# Designing a Small Binder for a Ferredoxin Subunit

Let us begin with a tryptophan. It sat in a loop of our target, the ferredoxin subunit of a bifunctional 3-phenylpropionate/cinnamic acid dioxygenase from Chthonomonadetes, and offered a broad aromatic surface among charged neighbours. Facing it was a helical minibinder of 92 residues.

The target sequence, possibly just one domain of the protein: MRKRYHEVARVGDVPPGTGIPIALPGDPECVLYCTEAGEHFASTALCPHQNERLDRGRLEGCEVVCRRHHLRFDLRTGDCTNAGGYWLRTLDVKVEGGSILVGVWEDD

The starting binder: QQLSQQQLRQRLQRELVGGGYLSEADLQSFLRIMRETVAENAGKSEPEIVKEARQRWYDYMRARGKPPMPSKAELFRDGVLLAMLEYKQQQQ

Predicted starting complex, target first:
Amino acid sequence: MRKRYHEVARVGDVPPGTGIPIALPGDPECVLYCTEAGEHFASTALCPHQNERLDRGRLEGCEVVCRRHHLRFDLRTGDCTNAGGYWLRTLDVKVEGGSILVGVWEDD
Amino acid sequence: QQLSQQQLRQRLQRELVGGGYLSEADLQSFLRIMRETVAENAGKSEPEIVKEARQRWYDYMRARGKPPMPSKAELFRDGVLLAMLEYKQQQQ
């Protein structure tokens, strides 16, 4: 498998403490987050519990909090930190030359 | 408390296949992806390898139209740990 990077935004497009919707090839609904500390993370947009949109949730440090049932996901790992049995798919983010890039793993 | 290679294999078989999350064929793909991730990231920390292994596995299953398994980080950690033990044995 190899990782392919796609530009999804420019530096400054994501206000700190928020997430914005982005699209990737094969993944039309993802979220790009910027923490209050200026770190960027990415995930799929739908909470795995009942498909509530995570771009409409609350960002607390490196955790996103779903607005419907308040499940908390660590954006570093995708783990649900306050309930068992839920994972959030995360994607790698890098910043290069003013571009924000998101990585997707593909078969060779 | 470290589990042996056999204990890890038995736990993964029991939890993933016996728990109804994966077919036997998908378990073999899971183990292959853990081995590839470890081999390509030798020298990185266990948490870094586990994160990449999870990302590879989710994207692998999405490409096949299969749901990601509802499991905790410890199962990916067990899969990575097994692959790390196998990698060390091959280096001897």
């Amino acid at each position: 498998m190899r990782k392919r990077y796609h530009e999804v935004a420019r530096v400054g497009d994501v206000p700190p403490g928020t997430g914005i919707p982005i699209a990737l090839p094969g993944d039309p609904e993802c979220v790009l987050y910027c923490t209050e500390a200026g770190e960027h993370f990415a995930s799929t947009a739908l909470c795995p519990h009942q498909n509530e949109r995570l771009d409409r949730g609350r960002l607390e440090g490196c955790e996103v909090v779903c607005r419907r049932h308040h499940l908390r996901f660590d954006l570093r790992t995708g783990d649900c930190t306050n309930a068992g049995g839920y994972w959030l798919r995360t994607l790698d983010v890098k910043v290069e030359g003013g571009s924000i890039l998101v990585g997707v793993w593909e078969d060779d | 408390q470290q589990l042996s290679q056999q204990q890890l294999r038995q736990r993964l078989q029991r939890e993933l296949v016996g728990g109804g999350y994966l077919s036997e064929a998908d378990l073999q793909s899971f183990l292959r992806i853990m081995r590839e991730t470890v081999a390509e990231n030798a020298g990185k920390s266990e948490p870094e390898i586990v994160k990449e292994a999870r990302q590879r596995w989710y994207d692998y299953m999405r490409a096949r139209g299969k749901p990601p398994m509802p499991s905790k980080a410890e199962l990916f950690r067990d899969g990575v740990l097994l692959a790390m033990l196998e990698y060390k044995q091959q280096q001897q």

Every structure here was computed, and every binding outcome was predicted from those models rather than measured.

That tryptophan was the target's Trp87, and a second, Trp105, lay on a strand. The starting binder met them with its third helix, placing Arg54 and Tyr58 against Trp87, and Glu52, Arg56 and Asp59 against Trp105. Salt bridges linked this helix to the target's Asp27, Asp79, Arg89, Asp92 and Asp107. Each design mutated the best binder so far, which I will call the template, and was compared with it.

## 1. R62E

With R62E on the binder, predicted binding fell sharply relative to the template. The binder's Arg62, on the third helix, had formed a salt bridge with the target's Asp27 and a hydrogen bond to the backbone of Gly26, although it lay near the like-charged Arg89. The variant could not be placed reliably on the target. Glutamate probably turned the attraction to Asp27 into repulsion.

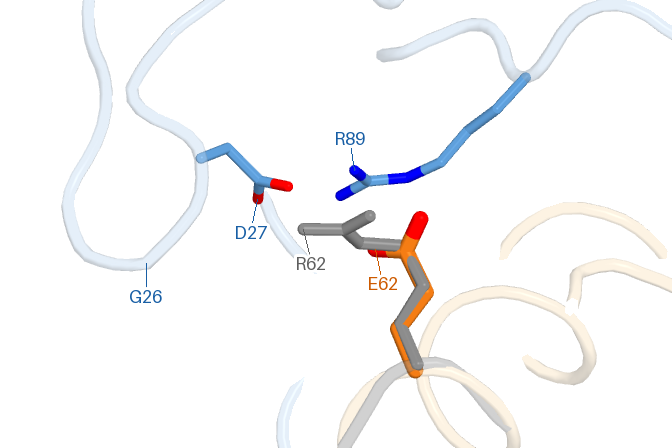
R62E laid onto the template's pose near the target's Gly26, Asp27 and Arg89, with the old side chain gray, the new one orange and target residues blue. Dashes in these pictures mark polar contacts in a single prediction; the text follows the consensus of the predictions, so the two can differ.

## 2. R64H

The R64H form of the binder was predicted to grip the target less tightly. Arg64, also on the third helix, had made a salt bridge with the target's Asp107, which histidine only grazed. The binder's Gln55 also lost its hydrogen bond to the target's Trp105. Shorter and mostly uncharged, histidine was presumably a poor partner for the acid at this distance.

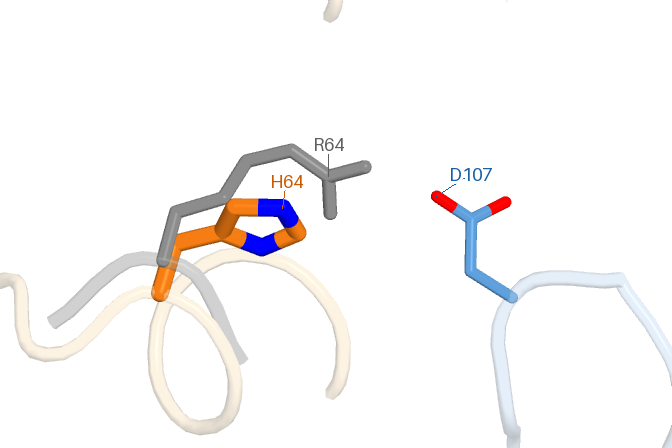
R64H beside the target's Asp107.

## 3. R54F+R64P+M69F

Relative to the template, R54F+R64P+M69F seemed in the model to strongly disfavor complex formation. No dependable pose emerged. The mutations removed the arginines that paired with the target's Asp79 and Asp107, and put a proline in the binder's third helix, while the loop residue Met69 had made no lasting contact. Lost charge and a disturbed helix were both plausible causes.

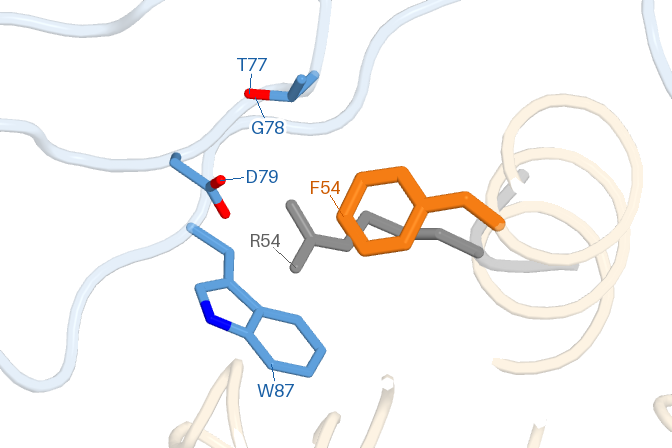
R54F on the template's pose, with the target's Thr77, Asp79 and Trp87.

## 4. Y60V

Predicted binding by the Y60V variant trailed far behind that of the template. The binder's Tyr60 had rested against the target's Met1, and with valine the binding arrangement became uncertain. A short, branched side chain may have lacked the reach of a ring, and valine is also a poor helix former.

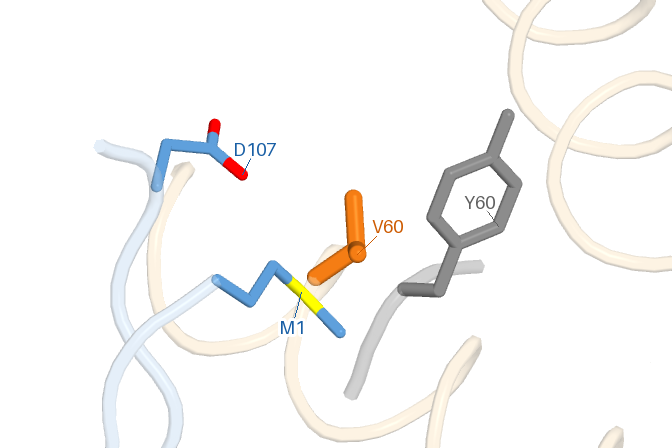
Y60V near the target's Met1 and Asp107.

## 5. E52L+R56M+R62S

For E52L+R56M+R62S, the computed binding outlook was strongly negative. The binder's Glu52 and Arg56 had both leaned on the target's Trp105, with Arg56 also touching Met1, while Arg62 had paired with Asp27. Greasier side chains might seem natural beside a tryptophan, yet this combination gave no trustworthy complex. The share of each mutation remained unknown.

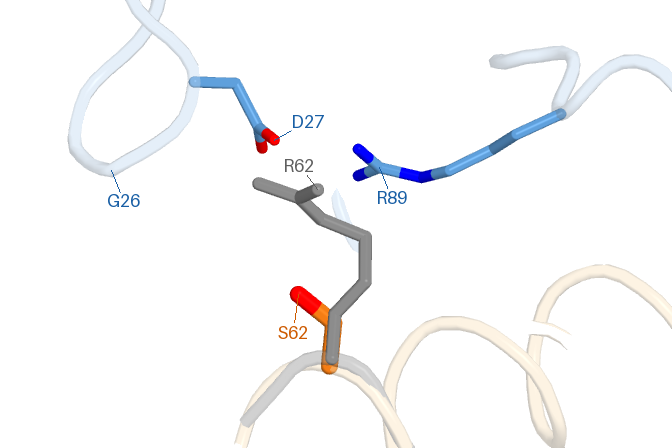
R62S on the template's pose, with the target's Gly26, Asp27 and Arg89.

## 6. E52F+R64D+F76R

Of the template and the E52F+R64D+F76R variant, the better predicted binder was the template, by a wide margin. The variant found no convincing position on the target. Aspartate at binder position 64 would have faced the target's Asp107, a likely repulsion. But the design also replaced Glu52, which lay against the target's Trp105, and the fourth helix's Phe76, which had no regular contact, so charge was only one suspect.

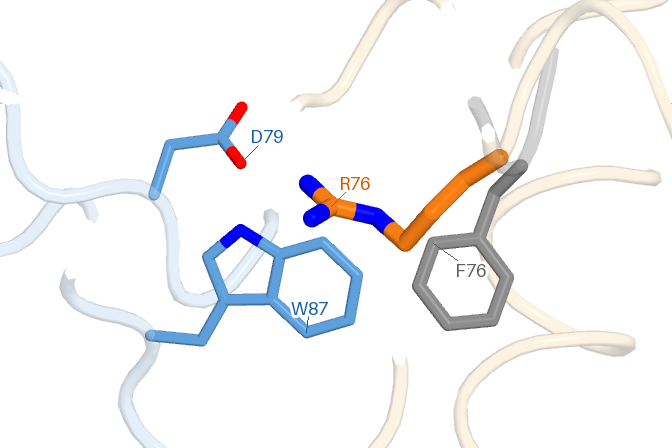
F76R on the template's pose, near the target's Asp79 and Trp87.

## 7. R64Y

R64Y on the binder sent predicted binding steeply down. The model could not settle on a pose. Tyrosine has length and can donate a hydrogen bond, but it lacks the charge with which arginine engaged the target's Asp107. Together with the histidine result, this suggested that the salt bridge mattered.

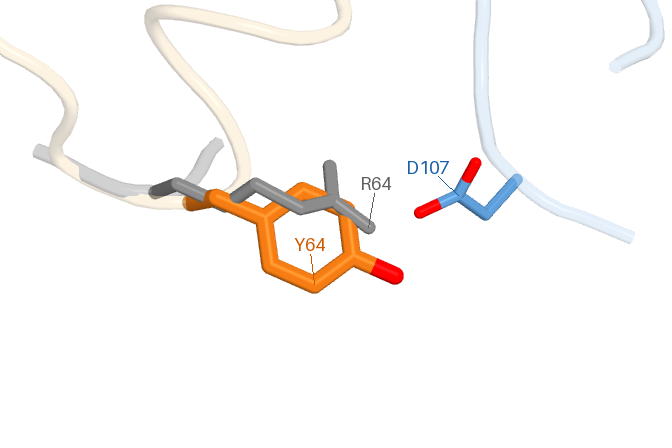
R64Y on the template's pose, beside the target's Asp107.

## 8. R56V

The R56V form was expected to hold the target far less tightly. The binder's Arg56 had lain against the target's Met1 and Trp105, and without it no credible complex appeared. Notice that this arginine had been packing, with no salt bridge involved. Its long stem and flat tip can cover an aromatic ring, which valine was probably too short to do.

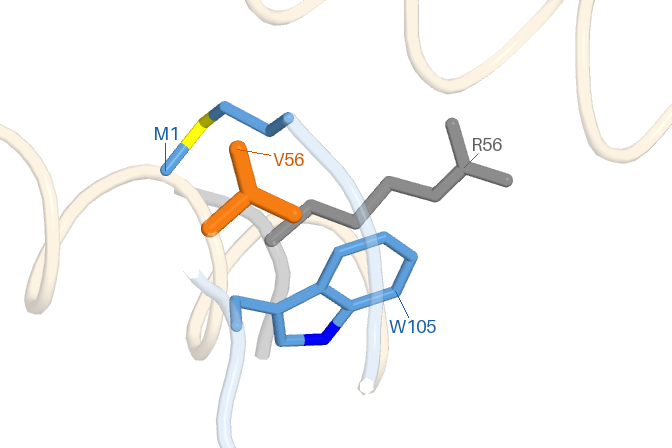
R56V with the target's Met1 and Trp105.

## 9. K51L

Compared with the template, K51L appeared to disfavor the modelled complex. The binder's Lys51 had formed a salt bridge with the target's Asp92, whereas leucine settled against Thr77. Hydrogen bonds from the binder's Gln55 and Arg62, to the target's Trp105 and Gly26 backbone respectively, also disappeared. The new packing apparently did not repay the polar losses, and the starting binder remained the template.

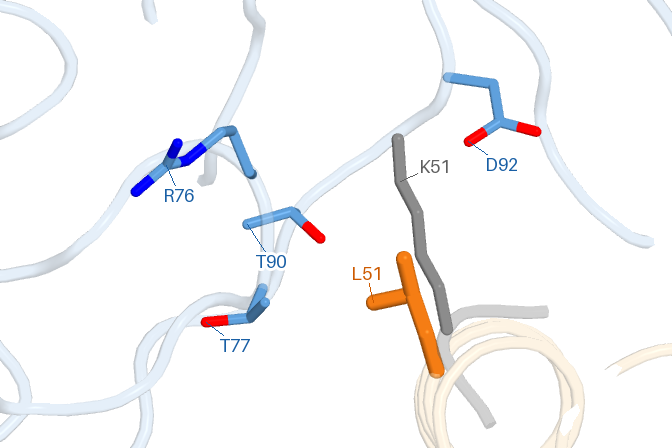
K51L among the target's Arg76, Thr77, Thr90 and Asp92.

## 10. E52M+D59L+R64K

Computed binding by the E52M+D59L+R64K variant fell well short of the template's. Its placement was unresolved. The binder's Asp59 had made a salt bridge with the target's Arg89 and a hydrogen bond to the backbone of Trp105, and a leucine side chain can do neither. That was a reasonable suspect, but Glu52 and Arg64 changed too, so we did not learn whether lysine alone could serve at position 64.

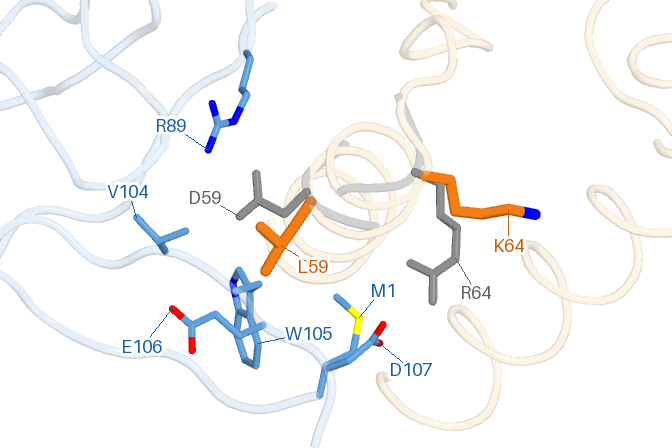
D59L and R64K on the template's pose, with the target's Arg89, Trp105 and Asp107.

## 11. Y60H

For Y60H, the predicted binding outlook was positive. Where tyrosine had touched the target's Met1, histidine lay against Asp107 and hydrogen-bonded to it. The binder's Gln55 lost its hydrogen bond to the target's Trp105, but the design advanced anyway. Unlike valine, histidine kept a ring and offered polar nitrogens, which may have suited this acidic corner. Y60H was carried into the template.

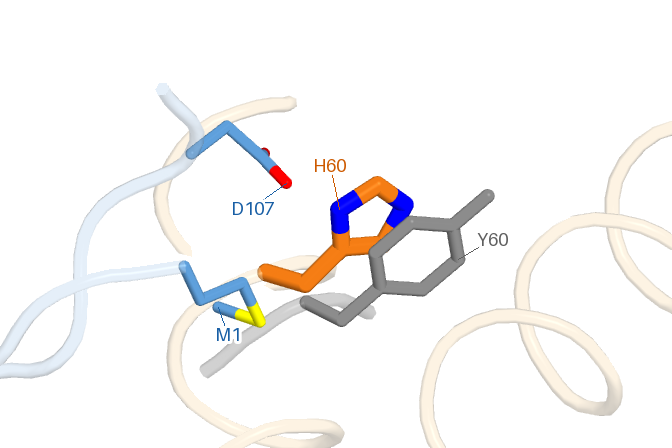
Y60H with the target's Met1 and Asp107.

## 12. P70Q

Between the template and the P70Q variant, the much better predicted binder was the variant. Pro70, in the binder's loop after the third helix, had made no sustained contact. Glutamine nestled against the target's Pro48 and Trp87, and hydrogen-bonded to the Trp87 backbone both through its own backbone and, apparently, through its side chain. Proline has neither a backbone NH nor a side-chain amide to offer.

The effect spread. The binder's Met69 gained a backbone hydrogen bond to the target's Trp87, Tyr58 reached the target's Thr44, and Gln55 recovered its bond to Trp105, although Arg62 left the target's Arg89. The loop seemed to have become a second anchor, and P70Q joined the template.

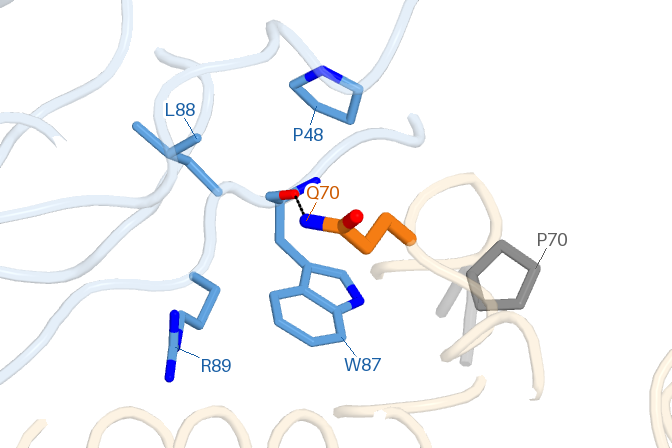
P70Q with the target's Pro48, Trp87, Leu88 and Arg89.

## 13. R56L+H60R+Q70R

With R56L+H60R+Q70R on the binder, predicted binding dropped heavily. Leu56 gave up the target's Trp105, Arg60 lost histidine's bond to Asp107, and each merely brushed Met1. Arg70 kept the backbone pairing with the target's Trp87 and found Asn51, but no longer packed against the tryptophan. The binder's Ile33, Lys51 and Glu52 also lost packing, while Gln55 gained a bond to the target's Thr90 backbone. Weaker coverage of both tryptophans may have been the cost.

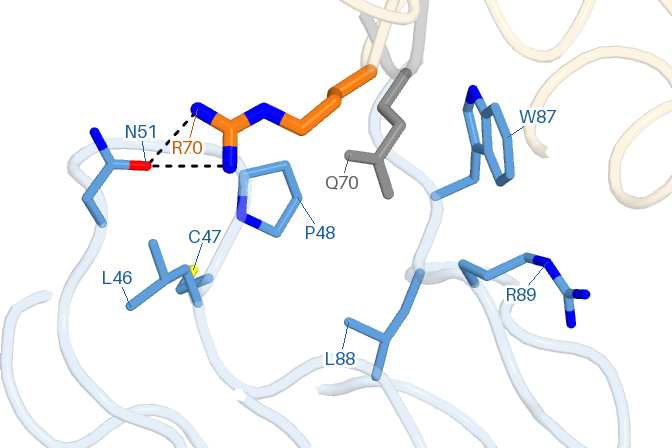
Q70R with the target's Pro48, Asn51 and Trp87.

## 14. R64E

The R64E form was predicted to grip the target much more weakly. No reliable pose survived, even with the improved loop in the sequence. Glutamate replaced the salt-bridge partner of the target's Asp107 with a like charge, fitting the inference that binder position 64 needed a positive side chain.

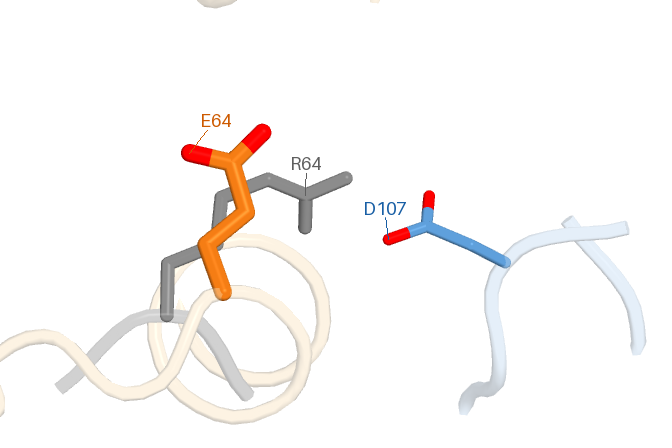
R64E on the template's pose, beside the target's Asp107.

## 15. Y21F+P47A+A63R

Relative to the template, Y21F+P47A+A63R seemed to favor complex formation in the model. Binder positions 21, in a loop, and 47, in the third helix, made no persistent target contact before or after. Arg63 reached where alanine had not, hydrogen-bonding to the backbone of the target's Trp105 and lying against Glu106. The binder's Gln55 gained packing with the target's Arg89, while His60 lost its bond to Asp107.

Arg63 offered the most visible explanation, but the other mutations could have acted through the fold, and none was tested alone. All three entered the template.

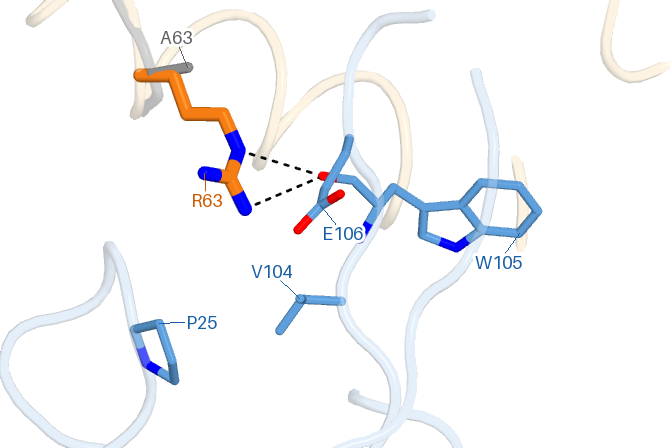
A63R with the target's Val104, Trp105 and Glu106.

## 16. R62M

Predicted binding by the R62M variant resembled that of the template. By now the binder's Arg62 only rested against the target's Pro28, and methionine made no consistent contact. The binder's Arg63 gained a salt bridge with the target's Asp107 and Ala73 touched Trp87, while Gln55 slipped off Arg89. A neutral residue was evidently tolerable here, though an acid had been costly in the starting binder. The template kept its arginine.

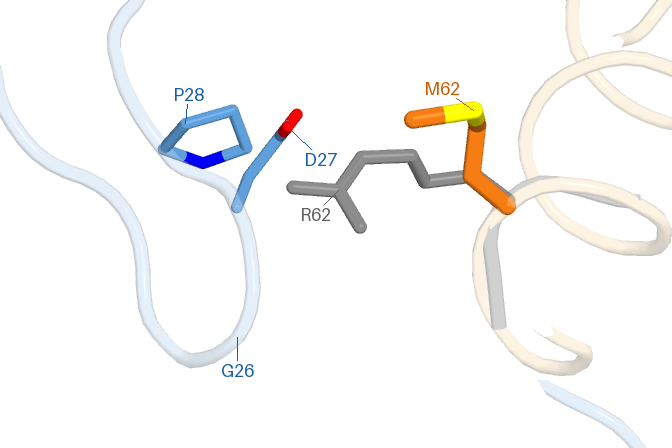
R62M near the target's Gly26, Asp27 and Pro28.

## 17. R54Y+Q70P+S71E

For R54Y+Q70P+S71E, the modelled binding outlook was decidedly poor. Tyr54 lay against the target's Trp87 and Arg89, but surrendered arginine's salt bridge to Asp79 and hydrogen bond to the Thr77 backbone. In the binder's loop, Pro70 lost glutamine's contacts, and Glu71 lost serine's contact with the target's Tyr86. The binder's Trp57 and Tyr58 also came off the target's Trp87. Undoing P70Q probably contributed, though it was not isolated here.

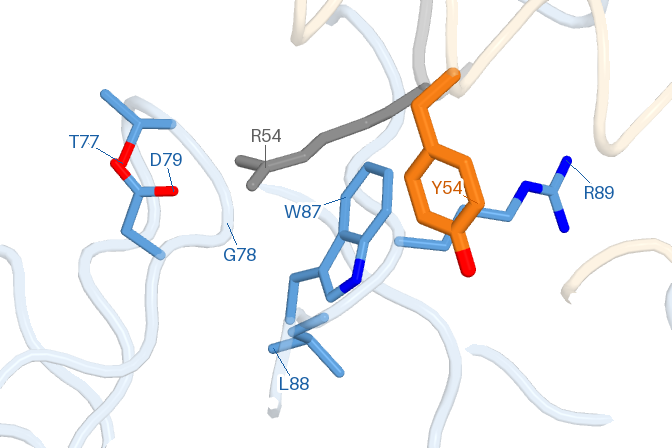
R54Y with the target's Thr77, Asp79, Trp87 and Arg89.

## 18. Q70R

Of the template and the Q70R variant, the stronger predicted binder was the template, by far. Arginine kept the backbone pairing with the target's Trp87 and the contact with Pro48, but lost glutamine's packing against Trp87 and its additional bond to that backbone. The binder's Gln55, Trp57 and Arg62 lost packing too, and His60 regaining its bond to the target's Asp107 did not compensate. So being rid of proline was not enough, and glutamine's size and neutral amide appeared to matter.

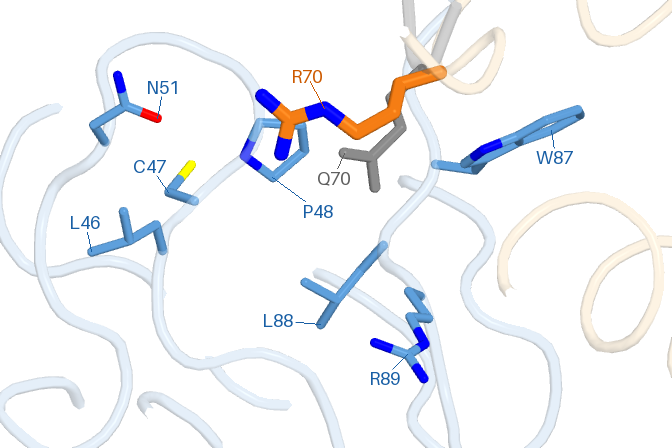
Q70R among the target's Pro48, Asn51, Trp87 and Arg89.

## 19. K51Q+R54Y+A73H

K51Q+R54Y+A73H on the binder lowered predicted binding greatly. The variant had no well-defined pose. In the template, Lys51 had engaged the target's Arg76 and Thr77, Arg54 had paired with Asp79, and Ala73 of the fourth helix had sat against Gly85, backbone to backbone. Histidine might have crowded that close approach, and the other mutations each removed a positive charge, but their effects could not be separated.

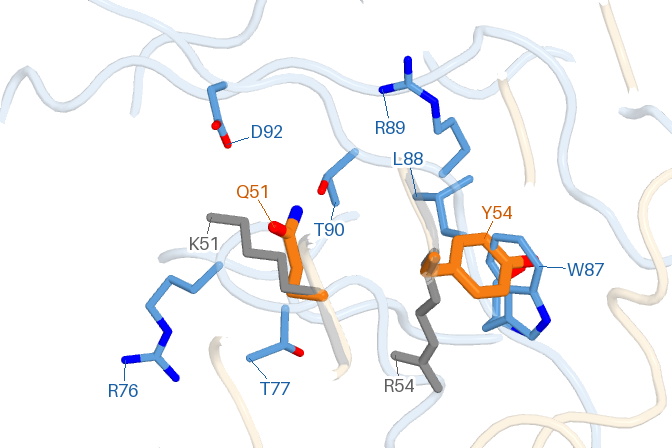
K51Q and R54Y on the template's pose, with the target's Arg76, Thr77, Trp87 and Asp92.

## What the target asked of a binder

The best design was the fifteenth, which carried Y21F+P47A+Y60H+A63R+P70Q. It had a confidently modelled interface and was predicted to bind far better than the starting binder.

Its sequence: QQLSQQQLRQRLQRELVGGGFLSEADLQSFLRIMRETVAENAGKSEAEIVKEARQRWYDHMRRRGKPPMQSKAELFRDGVLLAMLEYKQQQQ

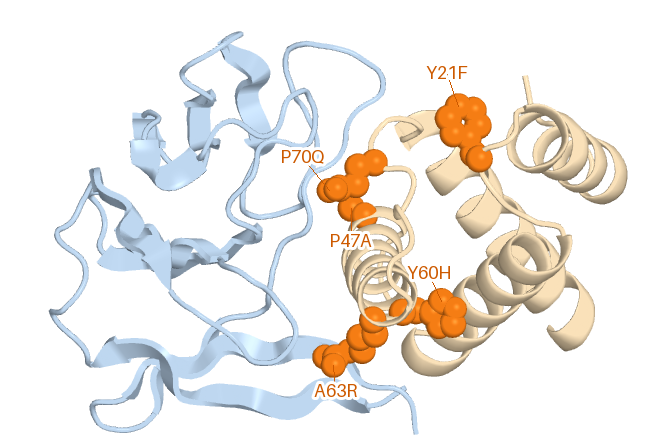
The whole final complex, with the target pale blue, the binder pale orange and side chains that differ from the start shown as orange spheres.

The predictions favored a binder that surrounded the target's Trp87. Binder residues Arg54, Trp57, Tyr58 and Phe76 packed against it, while the stretch from Met69 to Ala73 hydrogen-bonded along the target's backbone at Trp87 and Gly85. Glutamine at binder position 70 had the clearest support, with proline and arginine both far behind.

Around the target's Trp105 and Asp107, the predictions favored long side chains able to pack or pair charges, notably the binder's Arg56 and Arg64. Histidine was preferred at position 60, although its hydrogen bond did not persist, and arginine at 63 belonged to a favorable combination. Lysine beat leucine at 51. The binder's Arg54 and Arg77 paired with the target's Asp79, Asp59 paired with Arg89, and Gln55 bonded to Thr90, Asp92 and Trp105, but none of these was tested alone.

The mutations to avoid, on this computed evidence, were acids at binder positions 62 and 64, neutral rings at 64, and valine at 56 or 60. Position 62 could spare its charge in the later template, but elsewhere the predictions generally favored keeping the charged side chains and adding polar contacts to the target's exposed backbone.